# Mutating an antibody Fv against an archaeal peptidyl-tRNA hydrolase

The target, an archaeal peptidyl-tRNA hydrolase: MKQAIVVRKDLKMKCGKIAGQVAHASLISYREQVKKDNDKAWCWVFRNQPKIVLKVRSEEEIKSVESKCKKLGVNCALVHDAGKTQIEPNTLTAIGIGPDEDDIIDSIVEDLKLL

The starting Fv: VH: QVQLPESGPRLVKPSETLSLTCSVSGESVSNRNFAWTWIRQHPGKGLEWIGNIIASGLTAYSPSLKTRLTISIDTSKNQFYLRLNSATAADTAVYYCARYAGSTDEDGPLDGDMSVWGQGTTVTVSS VL: DIVMTQSPLSLPVTPGEPASISCRSSQSLLYSNGNNFLDWYLQKPGQSPQLLIYLASNRASGVPDRFSGSGSGTYFTLKISRVEAEDVGVYYCMQNYHARFTFGQGTKVEIK

Every structure and binding outcome here comes from a computational prediction, and none has been measured in an experiment. Residues are numbered sequentially along each chain. Antibody residues carry the prefix VH or VL, and those without one belong to the target.

## The site

The Fv sits on a helical stretch of the target that presents the hydrophobic side chains V34, W42, V45 and F46. VH A35, VH N52, VH I54, VH L58, VH A60, VH Y100 and VL A99 all pack against W42.

The light chain supplies the polar contacts. VL R100 forms a salt bridge with D39, VL S32 hydrogen-bonds to D102, and VL Y31 to the backbone of M1. R47 rests against VL F37 and makes backbone hydrogen bonds with VL N96 and VL Y97.

Each mutant is built on, and compared with, the best design so far: the incumbent.

## VH L58S, VH A60L and VH A101M

This mutant is predicted to bind more weakly than the starting Fv, which remains the incumbent. VH L58 had covered V34, W42 and V45, VH A60 lay against W42, and VH A101 grazed F46. The mutant cannot be placed reliably, so its contacts are unknown. Serine offers little of leucine's nonpolar surface, and a leucine at VH 60 may crowd W42, but both explanations are inferences.

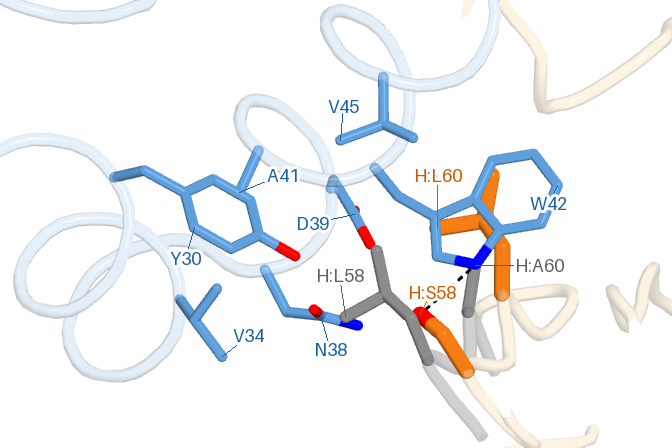
VH L58S and VH A60L near V34, W42 and V45, with old side chains in gray, new ones in orange and target residues in blue. Dashes in these pictures mark polar contacts in a single prediction; a bond that most other predictions lack is treated as absent in the text.

## VH Y100F, VL Y97R and VL H98T

Together these bring a large predicted gain, and the mutant becomes the incumbent. VL 97 trades its backbone hydrogen bond to R47 for a salt bridge with E101, a loop glutamate that VL H98 had only brushed. VL T98 makes no lasting contact. VH F100, lacking the tyrosine hydroxyl, leaves W42 and only skims F46.

CDR-H2 also engages more of the helical surface, with VH I54 reaching V45 and VH L58 reaching Y30 and A41. The new charge pair is an attractive explanation, although it cannot be separated from the other changes.

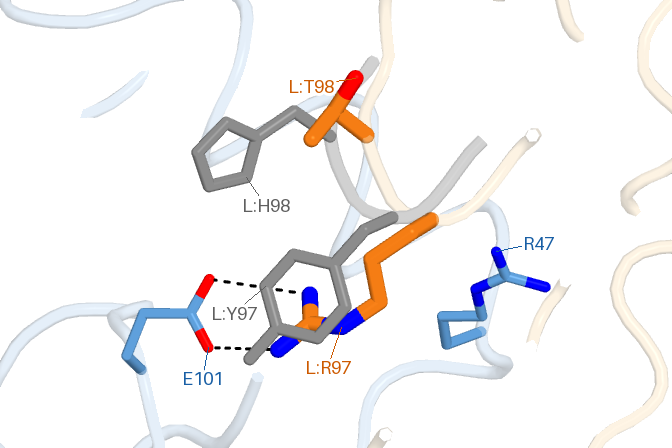
VL Y97R and VL H98T beside R47 and E101.

## VH N52G and VL R100K

The pair is predicted to be strongly deleterious and is dropped. VL K100 keeps the salt bridge to D39, so preserving that charge pair is not enough. Glycine at VH 52 nearly loses touch with W42, while VH A35 comes away from F46 and VH L58 from A41. Removing the asparagine may loosen the fit around the tryptophan, and lysine may be an imperfect substitute for arginine's broad guanidinium group. New contacts from VH F100 to F46 and VL Y31 to D102 do not compensate.

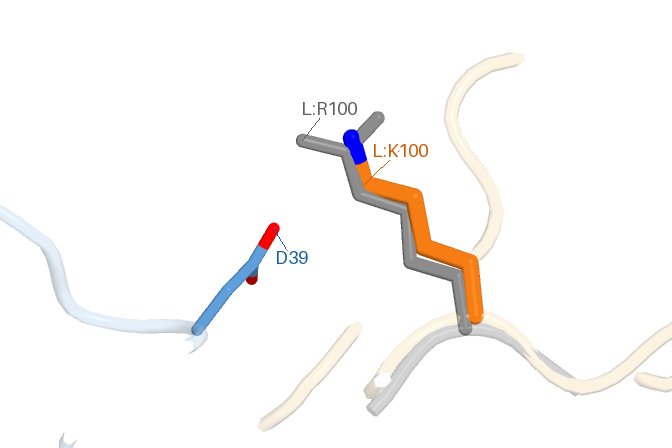
VL R100K next to D39.

## VH I54L and VH S56N

These CDR-H2 mutations are expected to help, and both pass into the new incumbent. Leucine is the same size as isoleucine but branches farther from the backbone, and here it adds F46 to the packing on W42 and V45. VH S56 had hardly reached Y30, whereas the longer asparagine hydrogen-bonds to it. VH L58 gives up Y30 and VH T104 gives up R47, a price apparently worth paying. Either mutation, or both, could account for the gain.

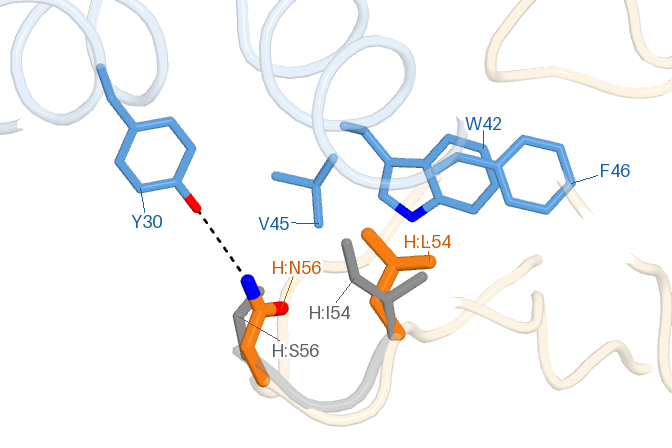
VH I54L and VH S56N with Y30, W42, V45 and F46.

## VH S103I and VH T104D

The result is a predicted loss, so the incumbent stands. VH S103 had only a glancing contact with R47, and VH T104 no longer had a stable one. Neither replacement settles against the target, even though an aspartate might seem a natural partner for R47. The contacts do little to explain this outcome.

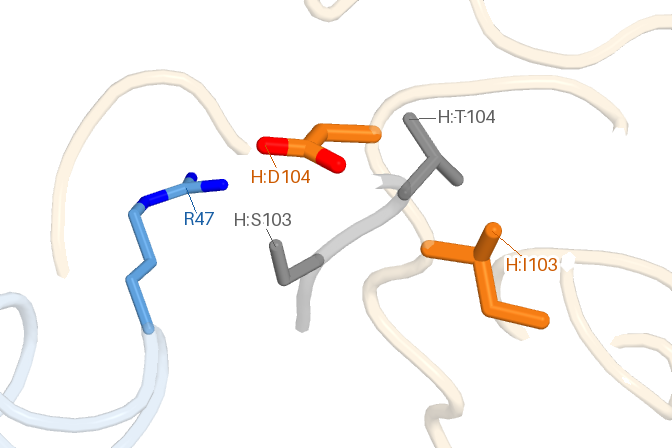
VH S103I and VH T104D near R47, with the old binder laid onto the new pose.

## VH S103E and VL R97N

Binding is predicted to weaken, and neither mutation is kept. VH E103 gains a backbone hydrogen bond to N48, but the shorter, neutral VL N97 loses the salt bridge to E101 and merely brushes C43 and R47. This fits the idea that a positive charge at VL 97 is useful, though the change at VH 103 may share the blame.

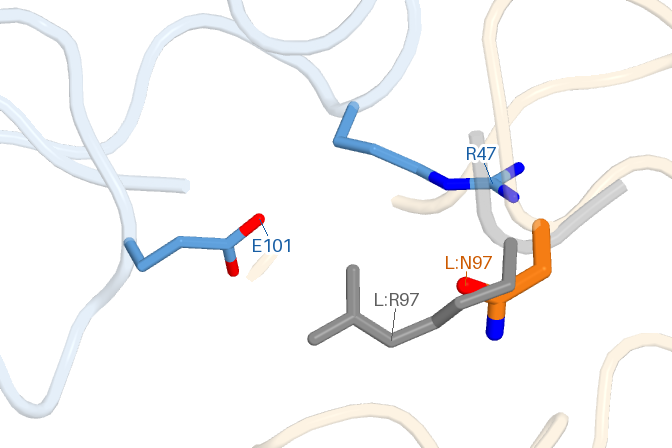
VL R97N with R47 and E101.

## VH G102L and VL S32P

This combination is expected to hurt badly and is set aside. VH L102 packs on F46 but loses the backbone hydrogen bond that glycine made to R47. VL P32 still touches D102, yet has no hydroxyl or backbone NH with which to hydrogen-bond to it. The bonds from VH N33 to N48 and VH N56 to Y30 also disappear, as does the packing of VL F101 on W42. Replacing a glycine and introducing a proline both restrict the backbone, which may explain such widespread changes.

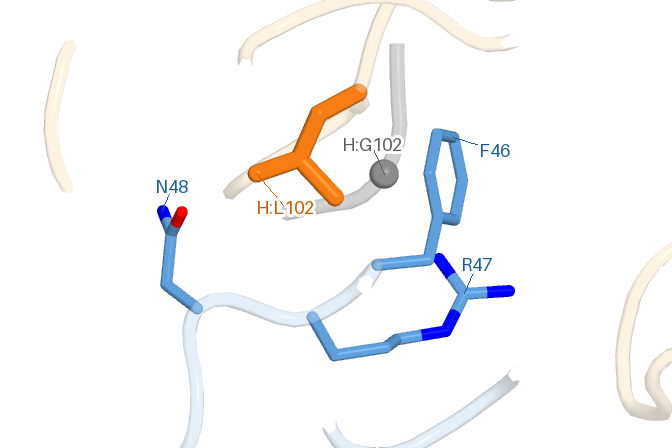
VH G102L among F46, R47 and N48.

## VH N52V and VL R100V

A large predicted loss follows, leaving the incumbent in place. VH V52 still packs on W42, but VL V100 has neither the charge nor the length to pair with D39. The hydrogen bonds from VH N33 to N48 and VH N56 to Y30 are lost too. The broken salt bridge is a plausible cause. However, these same positions changed together in the glycine and lysine mutant, so their effects remain entangled.

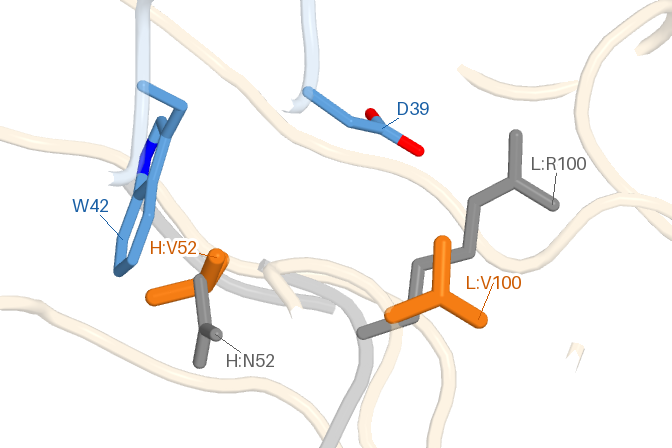
VH N52V and VL R100V with W42 and D39.

## VH L58F, VH T59V and VH S103D

The mutant is predicted to bind much more weakly and is not carried forward. VH F58 keeps leucine's contacts with V34, A41 and W42 and spreads onto Y30, N38 and V45. VH V59 preserves the backbone hydrogen bond to N38, and VH D103 only grazes F46.

Broader contact need not mean a better fit. VH N56 loses its hydrogen bond to Y30, perhaps because the new ring intrudes there. The aspartate could also contribute, since every replacement of VH S103 so far has come with a predicted loss.

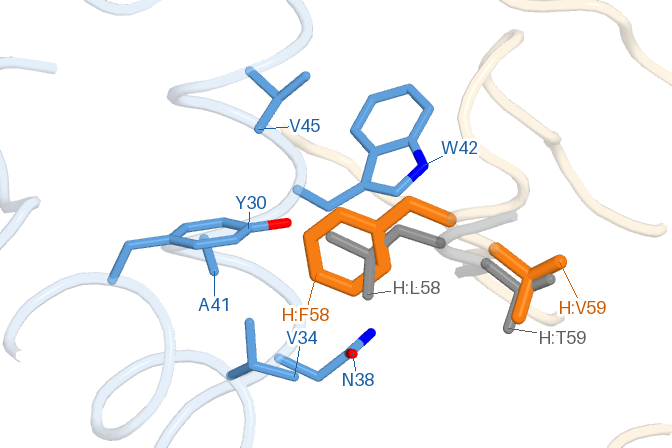
VH L58F and VH T59V against Y30, V34, N38, A41, W42 and V45.

## VH N56S, VH A101W and VL N96F

These are predicted to be highly deleterious together, and the incumbent is unchanged. Returning VH 56 to serine removes the hydrogen bond to Y30. VH W101 finds no stable contact despite its size, and VL F96 retains the backbone hydrogen bond to R47. VH L58 shifts from V34 and A41 toward V45, and VH N33 releases N48. The outcome is consistent with a role for VH N56, but the added aromatic rings may also disturb the loops.

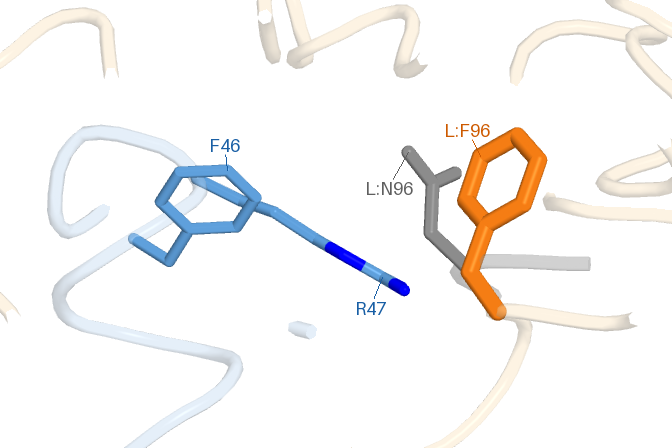
VL N96F beside F46 and R47.

## VH L54W, VL Y31V and VL F37T

The predicted loss is large, and the mutant is discarded. No dependable pose emerges, so only the old contacts can guide us. VH L54 fitted against W42, V45 and F46, where tryptophan may be too bulky. Valine lacks the hydroxyl with which VL Y31 could bond to the M1 backbone, and threonine lacks the flat ring that VL F37 offered R47.

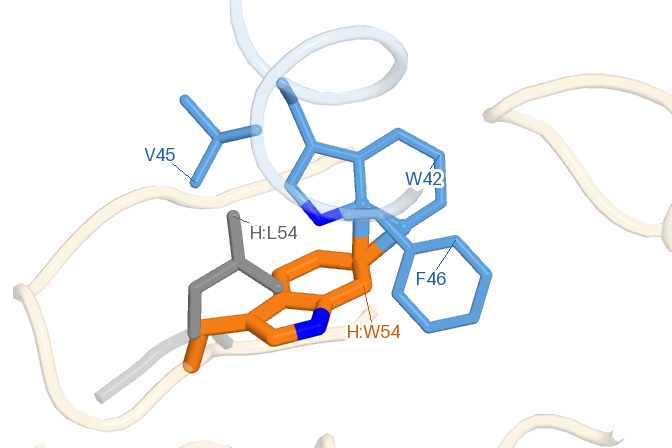
VH L54W with W42, V45 and F46.

## VH A35G, VH N52R and VH G102D

This set is expected to hurt severely and is also rejected. Its position on the target is uncertain. VH A35G deletes a methyl group that packed on W42 and F46, while VH N52R puts a long, charged side chain where a compact one met W42. Aspartate at VH 102, like leucine before it, may disfavor the backbone shape that lets glycine bond to R47.

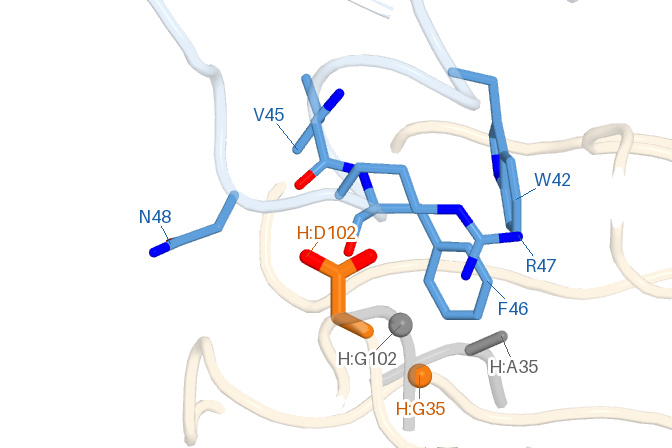
VH G102D and VH A35G near W42, F46 and R47, with the mutant laid onto the earlier design's pose.

## VH L58W, VL A99W and VL F101W

Much weaker binding is predicted, so the incumbent stays. All the replaced residues packed on W42, with VL A99 also touching D39 and VL F101 touching F46. The mutant has no trustworthy pose, but crowding is a reasonable guess when larger side chains converge on a surface that is already closely covered.

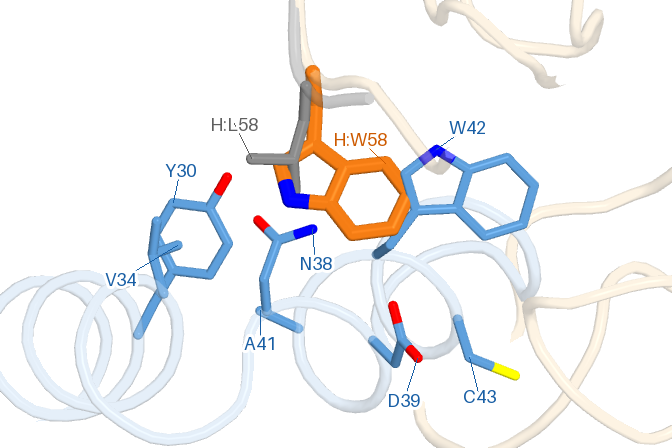
VH L58W near V34, A41 and W42, with the mutant laid onto the earlier design's pose.

## VH L54Y and VL F37E

This pair brings a steep predicted loss and is not adopted. Again the pose is unresolved. Tyrosine, like tryptophan, may be too large for the space VH L54 fills. Glutamate at VL 37 could in principle pair with R47, but it sacrifices the ring that packed there. Since VH 54 and VL 37 have changed together both times, neither can be singled out.

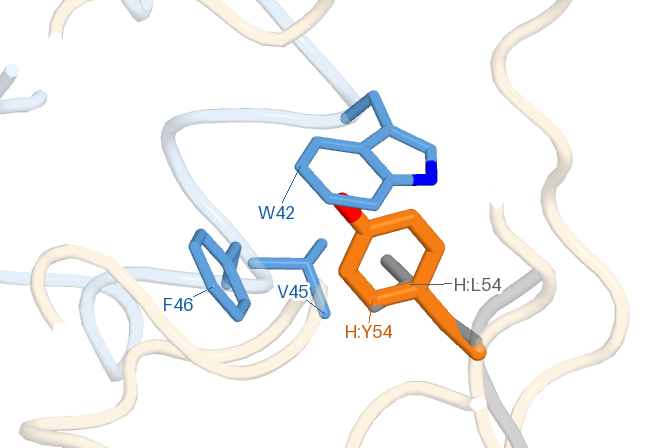
VH L54Y with W42, V45 and F46.

## The final design

The best design overall carries VH I54L, VH S56N, VH Y100F, VL Y97R and VL H98T. It is predicted to bind much more tightly than the start, and its interface is modelled with confidence.

Its sequence: VH: QVQLPESGPRLVKPSETLSLTCSVSGESVSNRNFAWTWIRQHPGKGLEWIGNILANGLTAYSPSLKTRLTISIDTSKNQFYLRLNSATAADTAVYYCARFAGSTDEDGPLDGDMSVWGQGTTVTVSS VL: DIVMTQSPLSLPVTPGEPASISCRSSQSLLYSNGNNFLDWYLQKPGQSPQLLIYLASNRASGVPDRFSGSGSGTYFTLKISRVEAEDVGVYYCMQNRTARFTFGQGTKVEIK

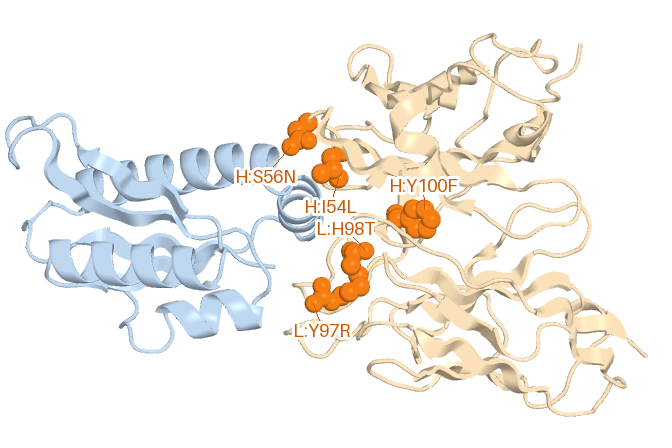
The final complex, with the target in pale blue, the binder in pale orange and the side chains that differ from the start as orange spheres.

## What this target wants from a binder

The predictions favor a close fit around W42 and its hydrophobic neighbors. Leucines at VH 54 and VH 58 cover that patch, supported by compact residues at VH 35, VH 52, VH 60 and VL 99, and by VL F101.

Around this core, they favor arginines at VL 97 and VL 100 for E101 and D39, asparagine at VH 56 for Y30, and hydrogen-bonding side chains at VH 33, VL 31 and VL 32 for N48, M1 and D102. R47 appears best served by the ring of VL F37 and by backbone hydrogen bonds involving VH G102 and VL N96.

They disfavor larger aromatics around W42, stripping away the side chains that already pack there, and trading polar contacts for hydrophobic ones. Acidic residues introduced near R47 bring no predicted gain in any mutant tried. Because mutations always came in groups, these preferences are inferences about individual positions, and each would need testing alone.